Minibinder design against a Tox-PL-2 domain-containing protein

This site on a Tox-PL-2 domain-containing protein from Cyanophyceae posed a mixed chemical problem. Built mostly from loops, it set hydrophobic side chains among charges of both signs and exposed backbone groups, all to be met by a 65-residue minibinder.

Target sequence: MTRDEVFEEVAKIISGYTVFQCVDCAAAIKAWLKANGIHGVHLQMTAIGRLKFIVSQRWQAGLDCIAQSGVHQGIEIYGRVFDNLSSEGLKRAEWMADFDCASGEFEVIELEKF

Starting binder: DEELLREAREVLEAAEAAGISSVRAVALLFSQRKRRGLWKPEDEEVVVAVVEQEGREDALNSPIN

Computed backbone of the complex, before any changes:
């Protein structure tokens, strides 16, 4: 499959998910990629601090939270991170910079390189 | 400081009345104050204290990763 064809299929998967479904969305993307022999990285971002929320300008202009657990996940393929919030993918640095929380600090880990 | 305390209590009470989660209420408070240029990192501790006083600990992070 071409890179554009992969992105199109990932976008279709994302369209089946909504806010607060980041884990389910990431799992679905990862499962499809593995079934098609496409390598990627499963990323998790955790808000540092006492307050659970995460906000993103990609959802309600940052006025409502996108995570109530302090955790958000995405799948990186071909240098772009995909998540339940948009089908376009962001470069990893842009994806990490897209979020905000009370402390302004996050921990990002690679849950799996597949 | 006192304005933040009042605003935090107001948003948590309004959320309770509307059936909105405390996490969403606190996120809204943060976002509105940040847009006004008023949010500082130390404000988190003030908001945590209000959350604990109001018994709304569902808005607080658990110690797991």
């Amino acid at each position: 499959m071409t890179r554009d064809e992969v992105f199109e299929e990932v976008a279709k998967i994302i369209s089946g998910y909504t806010v607060f479904q980041c884990v389910d969305c990431a799992a679905a993307i990862k499962a499809w990629l593995k079934a098609n022999g496409i390598h990627g990285v499963h990323l998790q971002m955790t808000a540092i601090g006492r307050l659970k929320f995460i906000v993103s300008q990609r959802w309600q202009a940052g006025l409502d939270c996108i995570a109530q657990s302090g955790v958000h996940q995405g799948i990186e393929i071909y240098g772009r991170v995909f998540d339940n919030l948009s089908s376009e993918g962001l470069k990893r640095a842009e994806w990490m910079a897209d979020f905000d929380c009370a402390s302004g600090e996050f921990e990002v880990i690679e849950l799996e390189k597949f | 400081d006192e304005e933040l305390l009042r605003e935090a209590r107001e948003v948590l009470e309004a959320a309770e009345a509307a059936g909105i989660s405390s996490v969403r209420a606190v996120a809204l408070l943060f976002s509105q104050r940040k847009r006004r240029g008023l949010w500082k990192p130390e404000d988190e501790e003030v908001v945590v204290a209000v959350v604990e006083q109001e018994g709304r600990e569902d808005a607080l992070n658990s110690p797991i990763n």

Binding was never measured, and all structures and outcomes described here were computed predictions. Each round mutated the baseline, meaning the best design so far, which was initially the starting binder.

Round 1. R24->H, E44->Y, V48->I and L60->E were made together. R24 had formed a salt bridge with target D64, E44 had hydrogen-bonded to the backbone of target R50 and L51, V48 had rested on that pair, and L60 had grazed it. Predicted binding was greatly reduced. H24, Y44 and I48 kept similar partners, but E60 had none, and binder helix 4 lost hydrogen bonds to target G49 and K52. Loosening of that helix may have contributed.

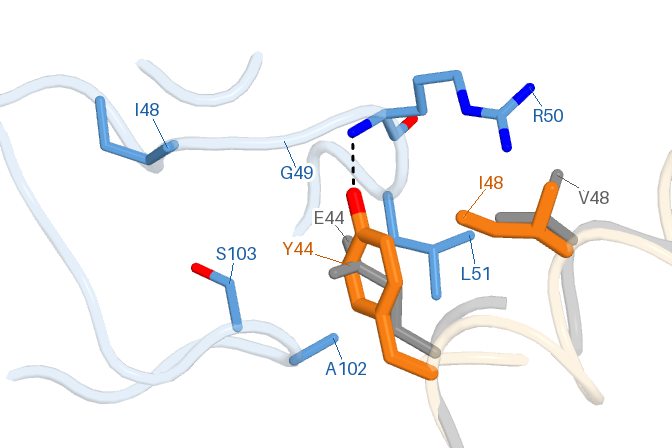
E44->Y and V48->I near target R50, L51 and A102, with old side chains gray, new ones orange and target residues blue. Dashes in these pictures mark polar contacts in a single prediction; a bond that most other predictions lack is treated as absent in the text.

Round 2. The mutations were V23->A, K34->Y, E44->R and N61->T. V23 had lain against target K52, F53 and Q68, K34 had paired with target D100, and E44 and N61 had bonded to the target backbone around R50. The set was predicted to weaken binding severely. No reliable complex emerged. Losing a salt bridge and placing arginine near target R50 were plausible causes, though neither was isolated.

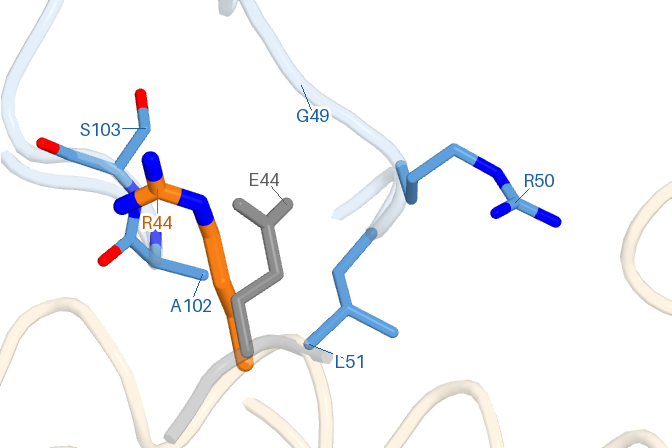
E44->R, overlaid on the baseline pose beside target R50, L51 and A102.

Round 3. N65->Q lengthened the binder's terminal side chain, which had no lasting contact with the target. Predicted binding was essentially unchanged, and the mutation was not kept. Glutamine found no partner either, which probably explained the result.

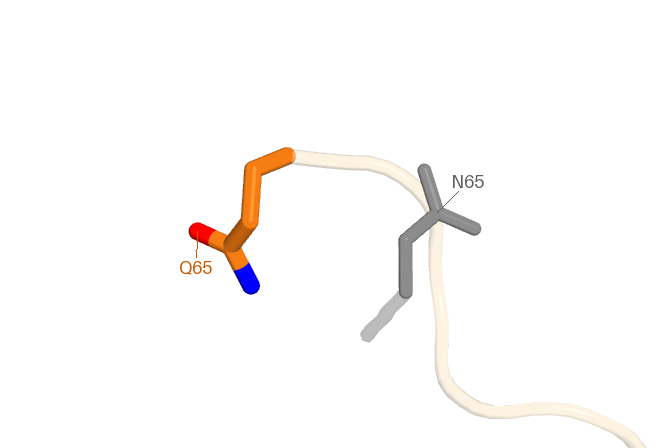
N65->Q, with the old binder overlaid on the new pose and no target residue near enough to draw.

Round 4. V23->Y, V26->E, F30->L and S31->D altered binder helix 2. V23, V26 and F30 had surrounded target F53, while S31 had bonded to the backbone of target G62. Predicted binding fell sharply, and the binder could not be placed with confidence. One likely cost was burying a glutamate against hydrophobic target L51 and F53.

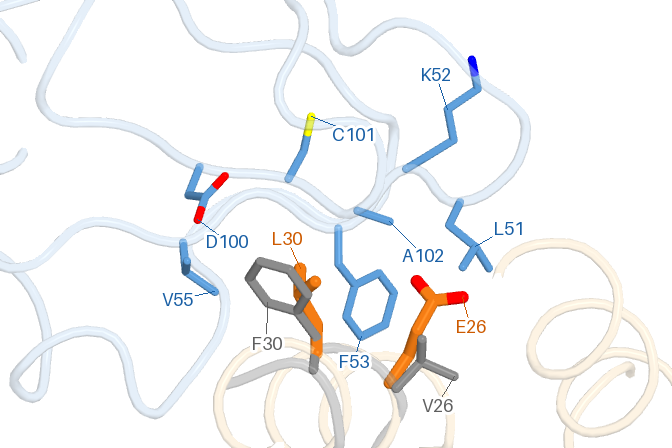
F30->L and V26->E beside target L51, F53 and A102.

Round 5. F30->M came with R35->H, E44->R and N61->R. F30 had sat between target F53 and the D100 to A102 stretch, R35 had engaged target A61 and L63, and E44 and N61 had held the target's R50 loop. The result was a large reduction in predicted binding. The pose was uncertain, so repulsion between the new arginines and target R50 or K52 remained a conjecture.

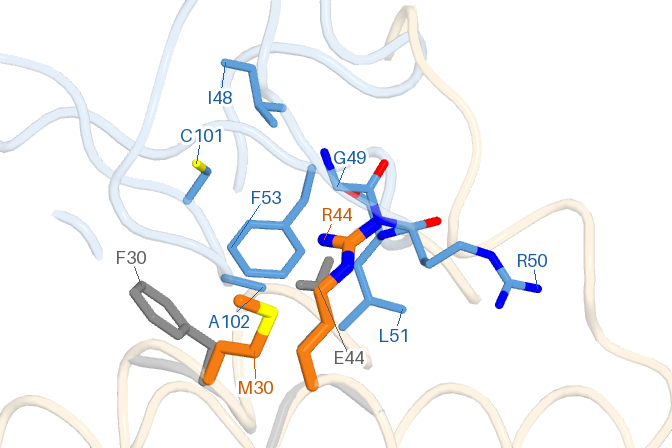
E44->R and F30->M, overlaid on the baseline pose near target R50, L51, F53 and A102.

Round 6. This round combined V23->A, R24->Q, A27->Y and E52->S. V23 and A27 had touched target F53, while R24 and E52 had formed salt bridges with target D64 and R50, respectively. Binding was predicted to be much weaker. Y27 hydrogen-bonded to target L63 and D64, but the binder shifted, losing both salt bridges and its backbone bonds to target K52. The tyrosine's new contacts apparently could not offset those losses.

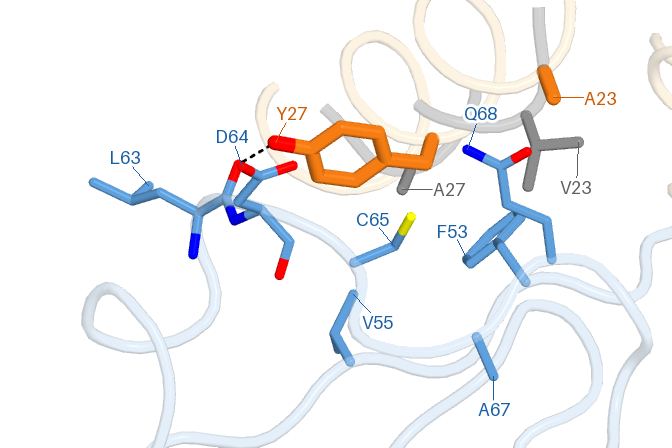
A27->Y and V23->A among target F53, L63, D64, C65 and Q68.

Round 7. R24->H, A27->I, E44->Q and L60->A were introduced. On the target, R24 had paired with D64, A27 had touched F53 and C65, E44 had bonded to the R50 and L51 backbone, and L60 had brushed that loop. Predicted binding stayed about level, and the baseline was retained. In a shifted pose, H24 only leaned on target D64, I27 reached it too, and Q44 preserved the backbone bonds. A new salt bridge from binder E45 to target R50 may have helped balance the losses.

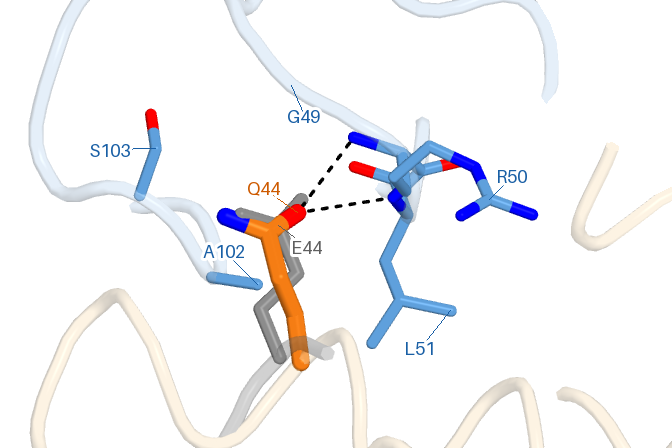
E44->Q beside target G49, R50, L51 and A102.

Round 8. F30->K alone replaced the ring lying against target F53, D100, C101 and A102. It was predicted to weaken binding drastically, leaving no dependable pose. Although target D100 offered an opposite charge, this spot appeared to need hydrophobic surface that lysine could not provide.

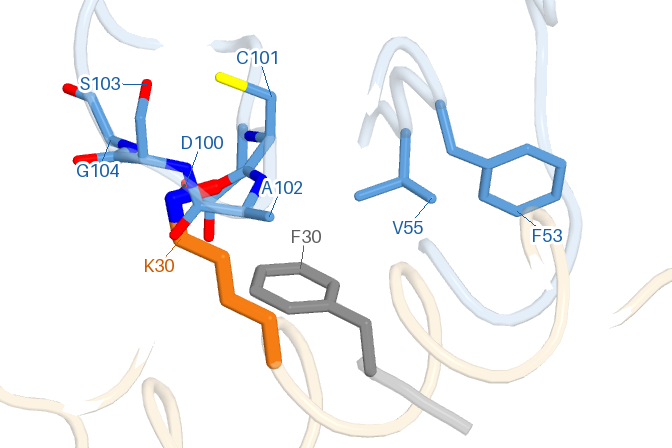
F30->K near target F53, V55, D100 and A102.

Round 9. The mutations were V23->A, F30->W, E44->Q and V48->R. V23 and F30 had flanked target F53, and E44 and V48 had contacted target R50 and L51. Predicted binding was greatly reduced. W30 additionally reached target V55, but the pose moved, A23 lost target F53, and binder S31 lost target G62 and L63. R48 bonded to the backbone of target R50 while approaching its positive charge. Repulsion and disturbed packing could both have mattered.

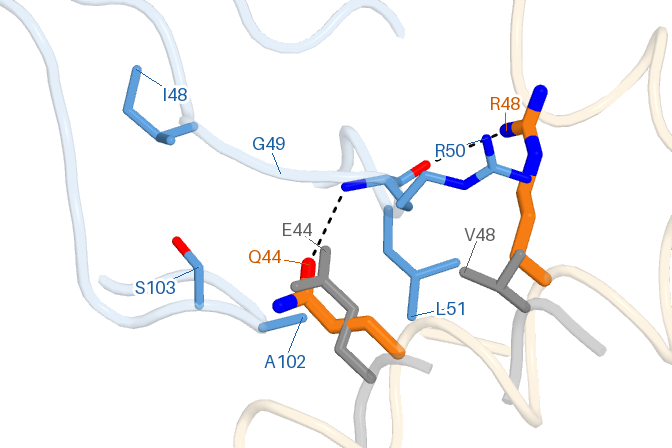
E44->Q and V48->R beside target R50, L51, A102 and S103.

Round 10. A27->V, S31->P, R35->Y and E44->D came together. A27 had touched target F53 and C65, S31 and R35 had bonded to the backbone of target G62 and A61, and E44 to that of target R50 and L51. Predicted binding dropped steeply, with no trustworthy placement. Proline may have distorted binder helix 2, although its effect could not be separated from the others.

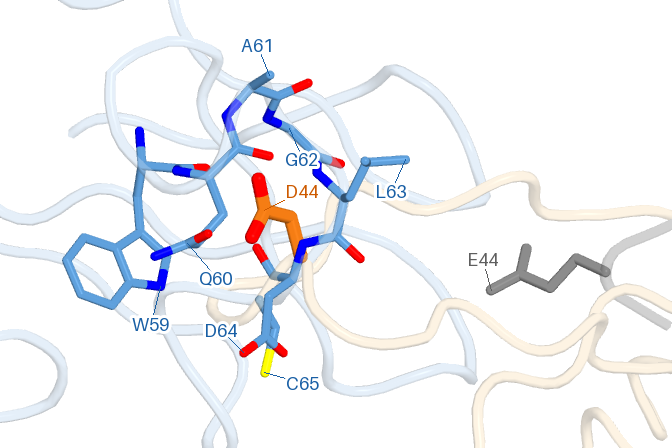
E44->D, overlaid on the baseline pose, with target W59 through C65 drawn.

Round 11. R24->Y, F30->A, V47->E and A59->M changed residues that had contacted target D64, F53, L51 and K52, respectively. Together they were predicted to weaken binding greatly. The complex was too uncertain to interpret, but removing the ring and putting a charge beside target L51 probably undermined hydrophobic packing.

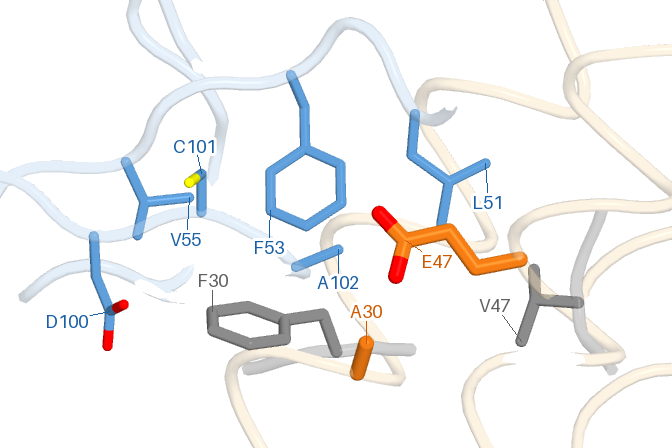
F30->A and V47->E, overlaid on the baseline pose near target L51, F53 and A102.

Round 12. V47->W enlarged a side chain that had rested on target L51. A large loss of predicted binding followed. Tryptophan still touched that leucine, and binder L60 gained a backbone bond to target K52, so the contacts did not explain the loss. The ring may have been too bulky.

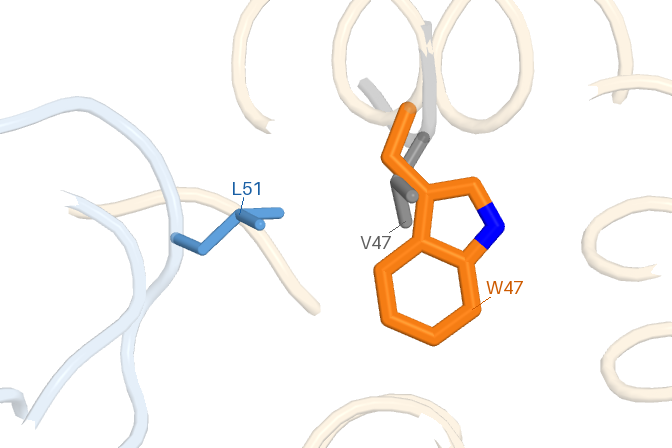
V47->W beside target L51.

Round 13. A27->R, E44->D, E52->A and A59->Y were combined. A27 had faced target F53 and C65, E44 and E52 had engaged target R50, and A59 had shared a backbone bond with target K52. Predicted binding was much reduced, and no pose could be trusted. Crowding by arginine and removal of the E52 salt bridge were possible reasons.

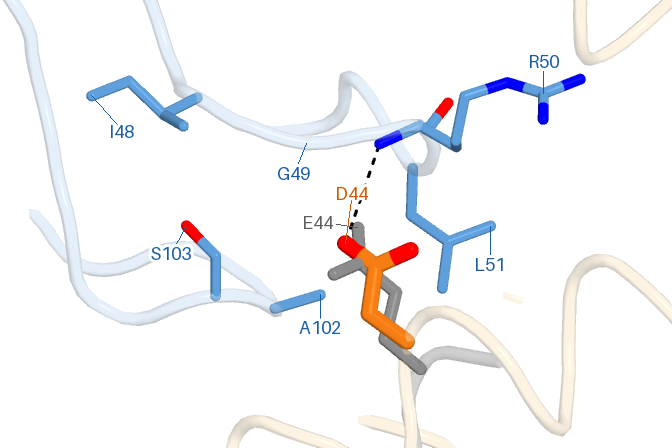
E44->D near target G49, R50, L51 and A102.

Round 14. S31->L replaced a serine that had bonded to the backbone of target G62 and touched target L63. This was predicted to weaken binding. Leucine contacted target V55, L63 and D64, but the hydrogen bond vanished and binder R35 no longer lay against target L63. A small polar group seemed to suit this loop better than extra hydrophobic bulk.

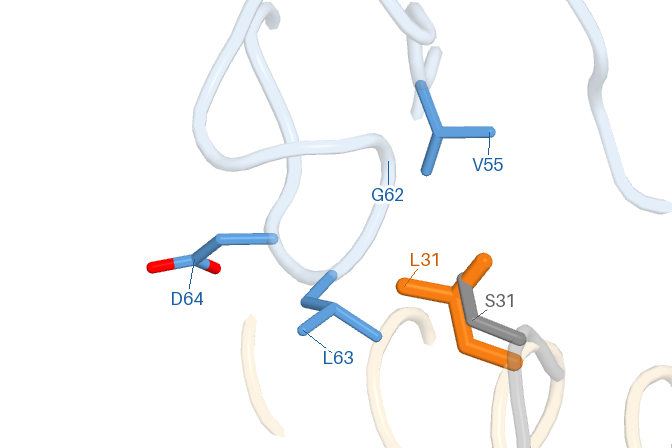
S31->L among target V55, G62, L63 and D64.

Round 15. E44->L removed the glutamate that had bonded to the backbone of target R50 and L51. Predicted binding was about the same, so the baseline stood. Leucine nestled against target L51, A102 and S103, while binder L60 gained contacts with target R50 and K52. These interactions may have compensated for the missing hydrogen bonds.

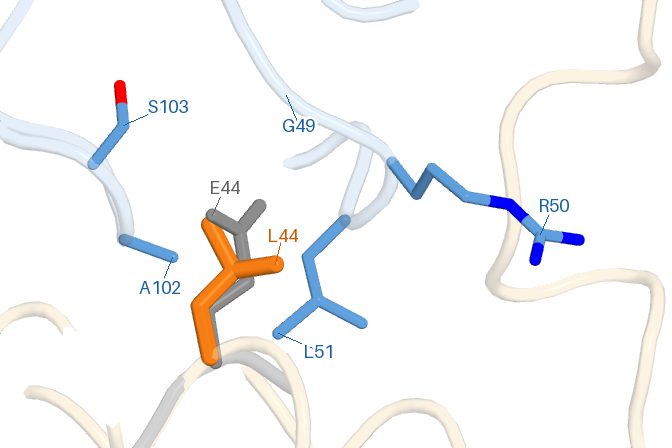
E44->L beside target R50, L51, A102 and S103.

Round 16. V23->L came with Q53->S, S62->D and N65->Q. Only V23 had made steady contacts, with target K52, F53 and Q68. Predicted binding improved, and all four mutations entered the baseline. L23 lay against target F53 and Q68, and binder L28 reached target L63, although binder D58 lost its bond to target K52. Fuller packing by leucine was a reasonable explanation, but V23->L was not tested alone.

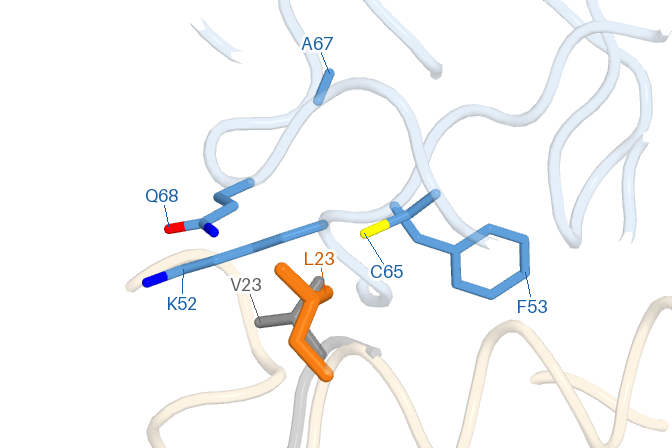
V23->L near target K52, F53 and Q68.

Round 17. L23->Q exchanged the leucine touching target F53 and Q68 for a polar residue of similar size. Predicted binding was reduced. Glutamine hydrogen-bonded to the backbone of target Q68 but lost contact with target F53, suggesting that hydrophobic packing was worth more here.

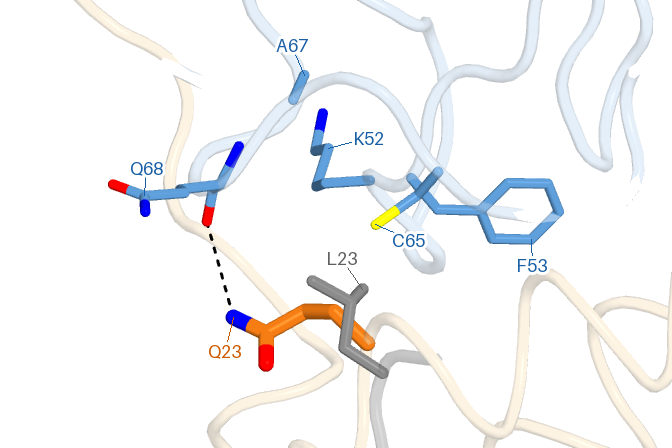
L23->Q near target K52, F53 and Q68.

Round 18. V51->L altered a position in binder helix 3 that had made no persistent target contact. The mutation was predicted to strengthen binding and joined the baseline. The new leucine only grazed the target's own L51, too little to explain the gain clearly. It may have filled out the interface edge or favored the helix more than valine did.

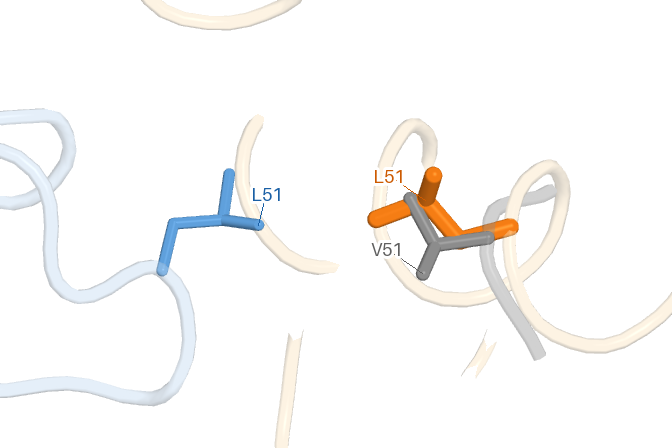
Binder V51->L beside target L51.

Round 19. I64->R changed a tail residue that, in this baseline, had touched target Q68 and shared a backbone hydrogen bond with target S69. Predicted binding was effectively unchanged, and isoleucine stayed. Arginine gave up the packing but kept backbone bonding to target S69, an interaction that probably depended little on the side chain.

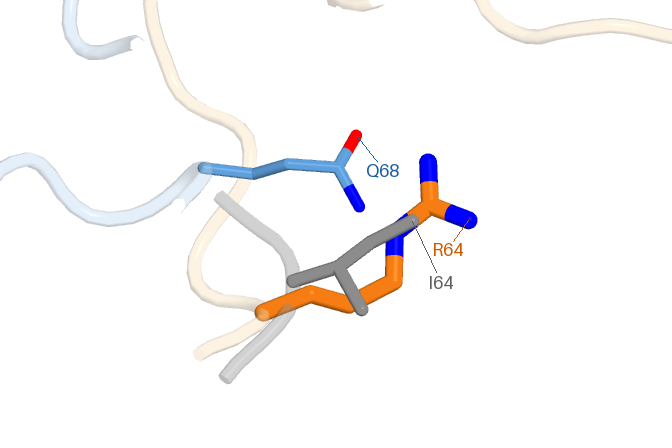
I64->R beside target Q68.

The best design came from round 18 and carried V23->L, V51->L, Q53->S, S62->D and N65->Q. Its interface was confidently modelled, and its predicted binding was improved over the start.

Final binder: DEELLREAREVLEAAEAAGISSLRAVALLFSQRKRRGLWKPEDEEVVVAVLESEGREDALNDPIQ

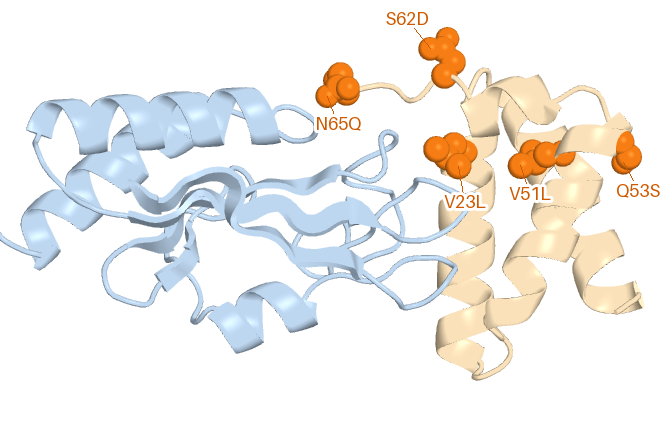
The final complex, with the target pale blue, the binder pale orange and side chains that differ from the start as orange spheres.

Overall, the predictions favored a hydrophobic center covering target F53 and L51, supplied by binder L23, V26, A27, F30, V47 and V48, with leucine at binder position 51 alongside. Single mutations supported leucine over glutamine at 23, phenylalanine over lysine at 30, serine over leucine at 31, and valine over tryptophan at 47. Around that center, binder R24 and K34 paired with target D64 and D100, and binder E45 and E52 with target R50, although these salt bridges were never tested individually. Binder S31, R35 and W39 hydrogen-bonded to the target's loop backbone.

Binder position 44 tolerated leucine, or glutamine in one combination, and positions 64 and 65 accepted the substitutions tried. The predictions argued against polar or charged residues in the hydrophobic center and against added bulk at 31 or 47. Less certainly, because the evidence came from combined mutations, they also disfavored proline in helix 2 and positive charge near target R50.